A site crowded with charge poses a particular chemical problem: every ionic group that a binder covers gives up water and needs a partner in return, while the nonpolar patches in between need a close fit. The largely helical site considered here, on a DUF3861 family protein from Dickeya, mixes lysines and arginines with a few acids and hydrophobic side chains. The binder is an antibody Fv. All structures and outcomes below are computed predictions, plausible but untested by experiment.

Target sequence: MPYHYRITLENLTDNRDDKPQNRSLTFDATNHDDILEIIEKVRSKGILPDSDVAAFCTGLKLFGEVMMVHRKEALFRDLIPAFRDFMLRLKRGETA

Starting design: VH: EVQLQQSGTVLARPGASVKMSCEASGYTFSFPIIHWVKQRPGQGLEWIGAIIHVHSITSYIQKFKGKAKLTAVTSTTSVYMELSSLTNEDSAVYYCTLETDDTPLRYWGQGTLVTVSA VL: EIVLTQSPVTLSVTPGDSVSLSCRASRDIKKHLHWFQQTSHESPRLLIKYATTLESGIPSRFSGSGSGTDFTLSINSVETEDFGMYFCQQDYDEPDTFGGGTKLEIK

The two are predicted to dock like this:
């Protein structure tokens, strides 16, 4: 069953006193995985600092989904075997 | 274990449509892509198209554009193929098969026999 | 679309013989060539993936070689259960395509 996410990217560095220019982008993304559950699993394995886990997992799953949809494109085709190996190693959690 | 169960034999008349199913189970892979393959009696394998189940994104070989329609129900593991405007040339066994992230078409359904006769 | 040409169309052998089956691609497909076996009334069975990698559970008398446009499936000492059809398939570019098949039959 697919999972549907709404993601907002807000640029916090553009906060000015007299001209608040907080650029943001909101978009919807479909993923085959429960990304929130993956974040908790990766956090519990201790392979990354806690402050990095959410960004790592979110980026990884969003990138991976797009890559797989376009798996036959030259840009992605040869990356997929390495990406798969990385994902298997991550699931094992053995590197910490 | 991974299993692909296909719907049963279809007897149809020329000009009709048929819709057949493929249900996947027992896999731990997170990104199923279901391919469909035609085989006429005593002949080779012919790729029809594929569907990325989660996104319902389809691709077809040119010969089958407009002939075959692939759909998926995202709340289940089922995918479907509908063949329209049937002729005798559509009489064949139709296989569904699963692409995984590291391998081509490792898992195959048992096939659905379609017989078109007047 | 990429055309795969298999030869010979039919190969008649006695059990114990060693054989080679050819698949030629119309364009460079690197190692994205897979081999399948189909015996009567059964679904195809994956033998070799990515030109050279033996699929788990497949007897070691089967081997694959080649890259680019020329690929070979070899069977060392054919056994009676090996008779049937053999297909090559490429998934380098869409649409995926199959070769026309080689029939391996008892002489």
């Amino acid at each position: 069953m697919p999972y549907h996410y709404r993601i907002t990217l807000e640029n916090l560095t553009d906060n000015r006193d007299d001209k608040p220019q907080n650029r943001s982008l909101t978009f919807d993304a479909t993923n085959h995985d429960d990304i929130l559950e993956i974040i908790e699993k990766v956090r519990s394995k201790g392979i990354l600092p806690d402050s990095d886990v959410a960004a790592f997992c979110t980026g990884l799953k969003l990138f991976g989904e797009v890559m797989m949809v376009h798996r036959k494109e030259a840009l992605f085709r040869d990356l997929i075997p390495a990406f798969r190996d990385f994902m298997l190693r991550l699931k094992r959690g053995e590197t910490a | 274990e991974v299993q692909l169960q296909q719907s049963g034999t279809v007897l149809a008349r020329p000009g009709a449509s048929v819709k057949m199913s493929c249900e996947a189970s027992g896999y731990t892979f997170s990104f199923p892509i279901i391919h469909w393959v035609k085989q006429r009696p005593g002949q080779g394998l012919e790729w029809i198209g594929a569907i990325i189940h989660v996104h319902s994104i389809t691709s077809y070989i040119q010969k089958f554009k407009g002939k075959a329609k692939l759909t998926a129900v995202t709340s289940t593991t089922s995918v479907y193929m509908e063949l329209s405007s049937l002729t005798n040339e559509d009489s064949a066994v139709y296989y569904c098969t699963l692409e995984t992230d590291d391998t081509p078409l490792r898992y195959w359904g048992q096939g659905t026999l379609v017989t078109v006769s007047a | 679309e990429i055309v795969l040409t298999q030869s010979p169309v039919t190969l008649s052998v006695t059990p114990g013989d060693s054989v080679s089956l050819s698949c030629r691609a119309s364009r460079d497909i690197k190692k994205h060539l897979h081999w399948f076996q189909q015996t009567s009334h059964e679904s195809p069975r994956l033998l070799i993936k990515y030109a050279t990698t033996l699929e788990s559970g497949i007897p070691s008398r089967f081997s694959g070689s080649g890259s680019g446009t020329d690929f070979t499936l070899s069977i060392n000492s054919v056994e009676t259960e090996d008779f049937g059809m053999y297909f090559c398939q490429q998934d380098y570019d869409e649409p995926d395509t199959f070769g026309g098949g080689t029939k391996l039959e008892i002489k």

The prefixes H: and L: mark heavy- and light-chain residues, numbered sequentially along each chain; unprefixed residues belong to the target. Each mutant is compared with the baseline, the best design up to that point.

The mutant combining H:H35W and H:H55Q is predicted to be a much weaker binder than the baseline. H:His35 only grazes Arg71, whereas H:His55, in CDR-H2, lies against Thr30 and Val69 and hydrogen-bonds to Glu65. Glutamine may fill that niche poorly, or tryptophan may crowd its neighbors, but the mutant has no reliable pose to inspect.

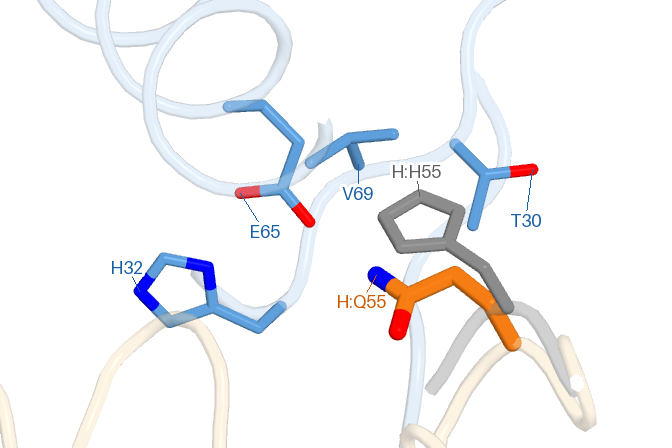
H:H55Q on the baseline pose near Thr30, Glu65 and Val69, with the old side chain gray, the new one orange and target residues blue. In every panel, a dashed line is a polar contact in that particular model; some don't hold up in repeat predictions, and the text doesn't count them.

After H:I33L, H:E99K, L:D93N and L:E94K, the binder is expected to show a large loss in affinity, and its placement becomes uncertain. In the baseline, H:Ile33 touches Arg71, H:Glu99 forms a salt bridge with it, L:Asp93 pairs with Arg77, and L:Glu94 rests on Lys72. Removing these acids and adding lysines probably turns attraction into repulsion.

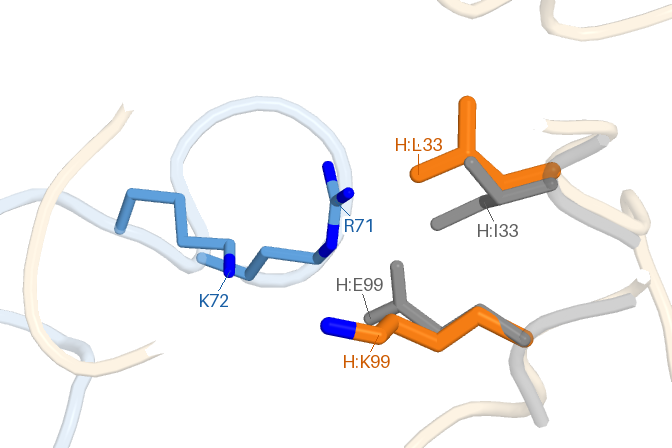
H:E99K and H:I33L on the baseline pose, with Arg71 and Lys72.

After L:D96E, the modelled binder holds the target far more tightly than the baseline does. This CDR-L3 residue bridges to Lys72 both before and after, while across the interface H:Phe29 gains contact with Asp33 and Glu37 and a backbone hydrogen bond to Lys91. The extra methylene may let the Fv settle differently without surrendering the ion pair. This mutant becomes the baseline.

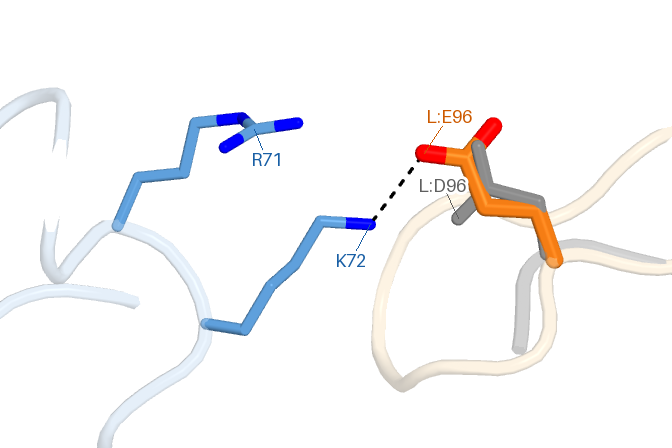
L:D96E, with the old binder laid onto the new pose, beside Arg71 and Lys72.

The mutant with H:H55L and L:K30Q behaves in the model as a severely compromised binder, with no dependable pose. Leucine cannot reproduce the hydrogen bond from H:His55 to Glu65, and glutamine lacks the charge with which L:Lys30, in CDR-L1, pairs with Asp78. Either loss could be responsible.

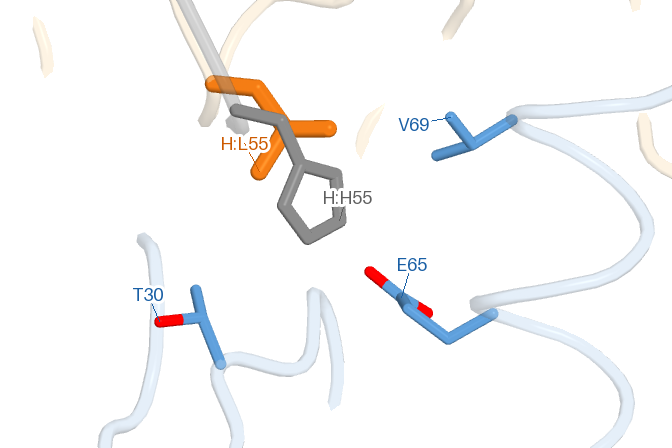
H:H55L on the baseline pose, with Thr30, Glu65 and Val69.

The H:S30N, H:F31W, L:Y50R and L:Y92V mutant is a far weaker predicted binder and cannot be placed with confidence. In the baseline's CDR-H1, H:Ser30 hydrogen-bonds to His32 and Lys91, and H:Phe31 nestles among His32, Glu65, Met68 and Val69. L:Tyr50 hydrogen-bonds to Arg84, and L:Tyr92 lies along Arg77. Added bulk in the loop, a new cation facing Arg84 and the missing tyrosine rings are all plausible costs.

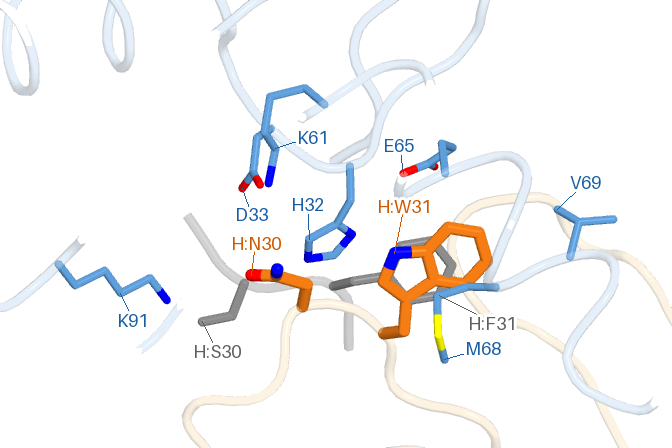
H:F31W and H:S30N, with His32, Glu65, Met68, Val69 and Lys91.

After H:F31M and H:R106A, computed affinity falls steeply and no clear pose emerges. H:Arg106 has no lasting contact with the target, so suspicion falls on the flexible methionine replacing the flat ring of H:Phe31. The arginine could nevertheless be supporting the shape of CDR-H3.

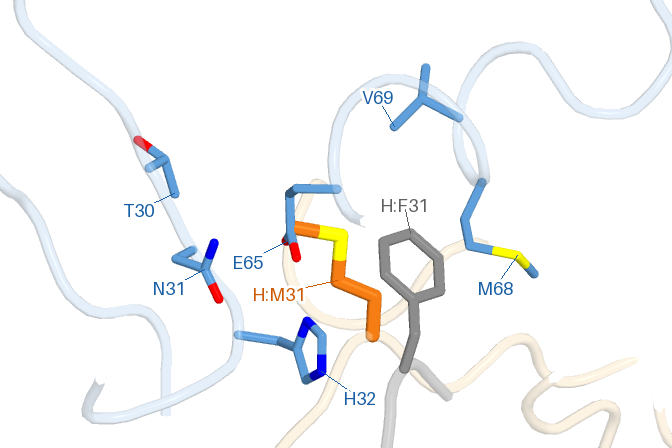
H:F31M on the baseline pose, with His32, Glu65, Met68 and Val69.

With H:D102E and H:T103S in CDR-H3, the binder is predicted to grip the target more tightly than the baseline does. H:Glu102 keeps the aspartate's salt bridge to Lys91 and its contact with Leu88, but leaves Met87; position 103 skims Arg84 in both forms. H:Asp101 loses its bridge to Lys91, and the H:Thr28 backbone gains a hydrogen bond to that lysine. A better arrangement around Lys91 may explain the gain, and both swaps are carried forward.

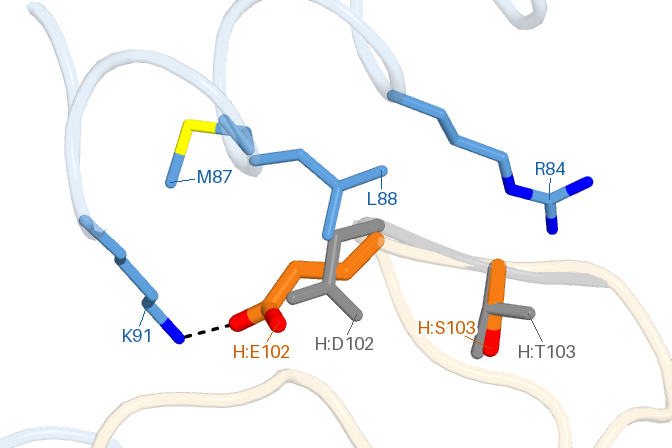
H:D102E and H:T103S, with Arg84, Met87, Leu88 and Lys91.

The mutant carrying H:F29W, H:H35F, L:D91S and L:Y92D is modelled as a badly compromised binder. H:Trp29 shifts from Glu37 and Lys41 toward Val42 and Leu90, and H:Phe31 loses its backbone bond to His32; position 35 remains marginal. L:Ser91 gives up the salt bridge to Arg84, and although L:Asp92 pairs with Arg77, L:Asp93 ceases to. New polar contacts elsewhere apparently fail to compensate.

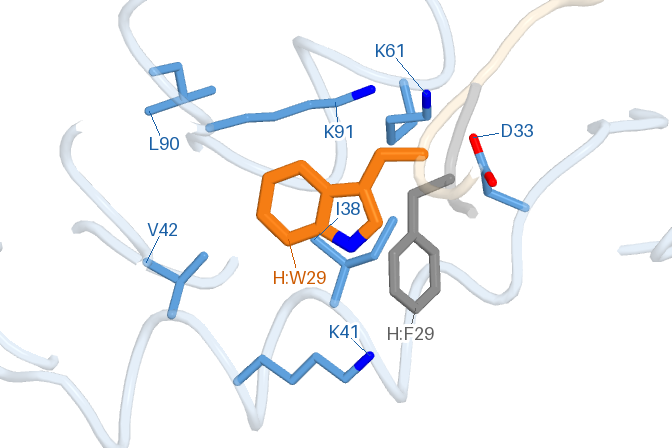
H:F29W, with Asp33, Ile38, Lys41, Val42, Leu90 and Lys91.

The H:S30E and H:I33T mutant is expected to be a much weaker binder than the baseline. H:Glu30 hydrogen-bonds to His32, but loses the serine's bond to Lys91 and brings its charge close to Asp33. H:Thr33 trades nonpolar contact with Arg71 for a hydrogen bond. H:Thr28 and H:Phe29 also lose contacts, suggesting that repulsion from Asp33 unsettles the loop, although the threonine may contribute.

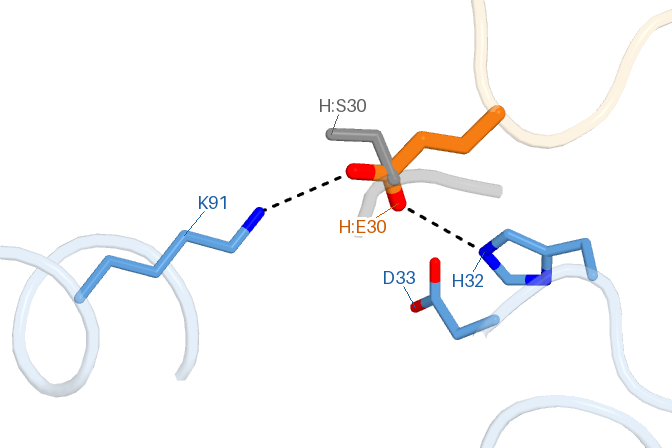
H:S30E, with His32, Asp33 and Lys91.

After H:S30H, H:I52M, H:E99W and L:Y92W, the binder shows a large predicted loss in affinity and lacks a credible pose. H:Ile52 is peripheral to Val69 and Arg71, but H:Glu99 bridges both Arg71 and Arg84 in this baseline, which tryptophan cannot do. Larger rings may also disturb the hydrogen bonds of H:Ser30 and L:Tyr92.

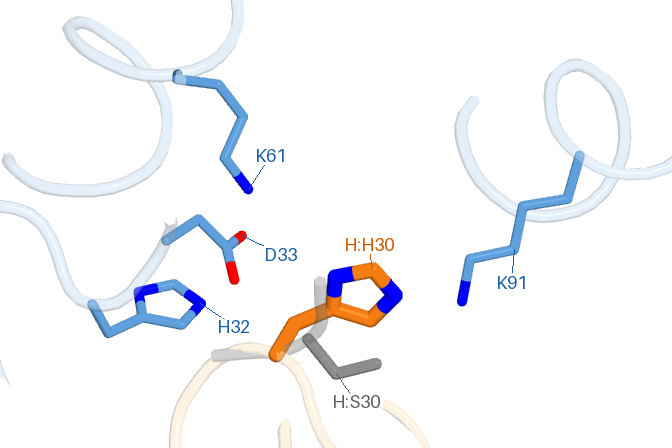
H:S30H, with His32, Asp33, Lys61 and Lys91.

After L:H32F, the binder is computed to hold on about as tightly as the baseline does. Either ring lies against Arg77 and Pro81, suggesting that shape matters more than polarity at this CDR-L1 position. The H:Ser30 bond to Lys91 and the L:Asp93 bridge to Arg77 disappear without evident net cost. The baseline is unchanged.

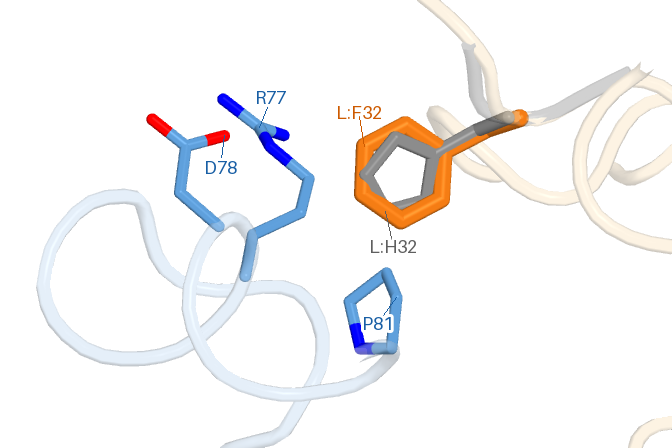
L:H32F, with Arg77, Asp78 and Pro81.

The mutant with H:S30F, H:F31Q, H:I33L and H:T100G behaves as a heavily compromised binder in the prediction, which yields no trustworthy pose. A ring replaces the hydrogen-bonding serine, a polar amide replaces the ring beside Met68 and Val69, and the side chain touching Arg71 changes shape. Glycine may also loosen the backbone through which H:Thr100 bonds to Arg84.

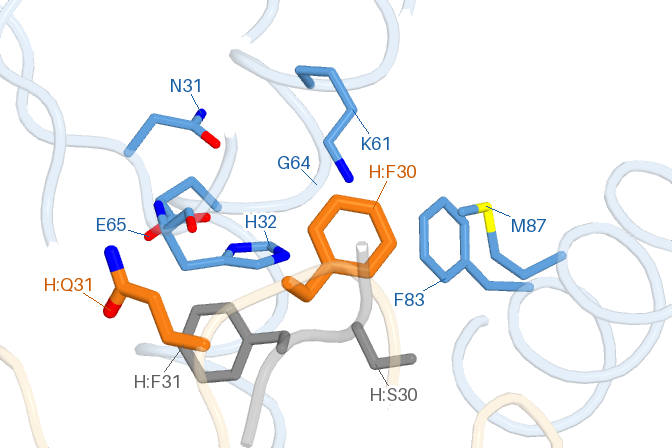
H:F31Q and H:S30F on the baseline pose, with His32, Glu65, Phe83 and Met87.

The H:F29E, L:K31N, L:H32F and L:D91E mutant is a stronger predicted binder than the baseline. H:Glu29 leaves Glu37 but retains the phenylalanine's other contacts and adds a salt bridge to Lys41. L:Glu91 preserves the links to Lys72 and Arg84, and L:Glu94 gains a bridge to Arg71. Light-chain position 31 stays clear of the target, and L:Phe32, neutral on its own, again meets Arg77 and Pro81. Better charge matching is a likely explanation, though no single swap can be credited. All four enter the baseline.

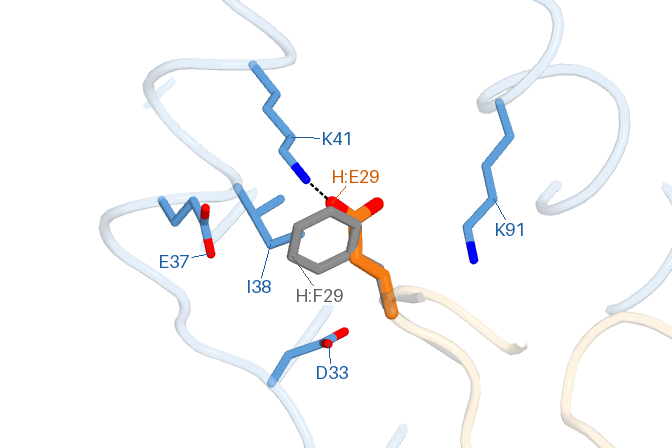
H:F29E, with Asp33, Glu37, Ile38, Lys41 and Lys91.

After H:S30R, H:I52P, H:P104T and L:Y92S, predicted affinity drops sharply and the pose is unresolved. Arginine puts a cation where H:Ser30 bonds to Lys91, and serine removes the ring lying along Arg77. H:Ile52 and H:Pro104 make only glancing contact, but adding or removing proline could reshape their loops.

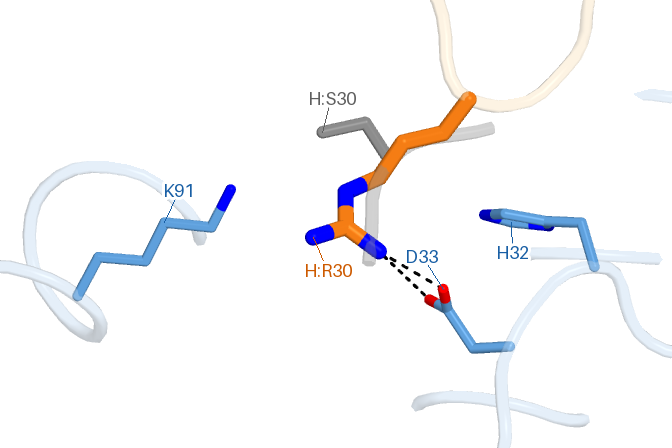
H:S30R, with His32, Asp33 and Lys91.

With H:F31I, H:S103G, L:E91N and L:Y92F, the binder is expected to hold the target far more loosely, and no convincing pose is found. The swaps remove the ring beside Met68, the charge paired with Arg84 and the hydroxyl available to Arg77, while glycine may slacken CDR-H3. Their separate costs are unknown.

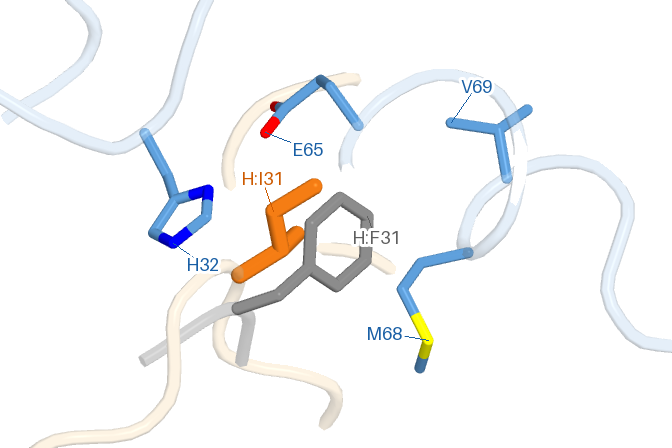
H:F31I on the baseline pose, with His32, Glu65, Met68 and Val69.

The best design overall therefore carries H:F29E, H:D102E, H:T103S, L:K31N, L:H32F, L:D91E and L:D96E. It is predicted to bind far more strongly than the starting design, through a confidently modelled interface.

Final design: VH: EVQLQQSGTVLARPGASVKMSCEASGYTESFPIIHWVKQRPGQGLEWIGAIIHVHSITSYIQKFKGKAKLTAVTSTTSVYMELSSLTNEDSAVYYCTLETDESPLRYWGQGTLVTVSA VL: EIVLTQSPVTLSVTPGDSVSLSCRASRDIKNFLHWFQQTSHESPRLLIKYATTLESGIPSRFSGSGSGTDFTLSINSVETEDFGMYFCQQEYDEPETFGGGTKLEIK

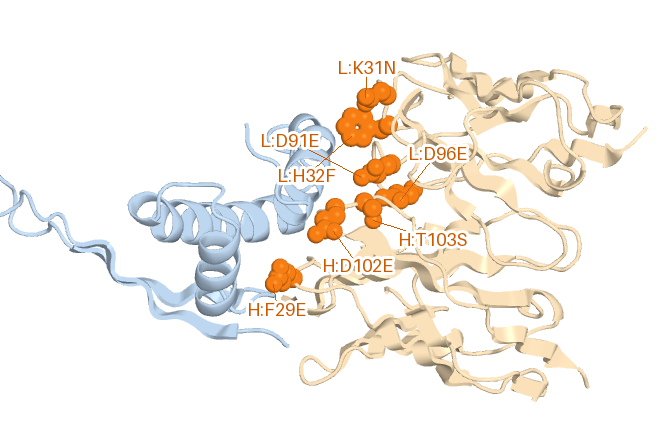
The final complex, with the target pale blue, the binder pale orange and the side chains that differ from the start as orange spheres.

The predictions favor a binder that answers this target's cations with well-placed acids: H:Glu29 for Lys41, H:Glu99 for Arg71 and Arg84, H:Glu102 for Lys91, and L:Glu91, L:Asp93, L:Glu94 and L:Glu96 for Arg84, Arg77, Arg71 and Lys72, respectively. Every improved mutant lengthens an aspartate to glutamate, although only L:D96E isolates that effect. The target's own acids are met by L:Lys30 at Asp78 and H:His55 at Glu65.

Among these charges, the favored designs keep a small polar H:Ser30, an aromatic H:Phe31 against Met68 and Val69, a nonpolar H:Ile33 at Arg71, and L:Tyr92 along Arg77, while light-chain position 32 accepts histidine or phenylalanine. The case for keeping these residues rests on mutants with several swaps, so it remains provisional. The predictions argue against neutralizing or reversing paired acids, replacing the rings of H:Phe31, H:His55 or L:Tyr92, and putting bulk or charge at heavy-chain position 30, where an acid meets the like charge of Asp33.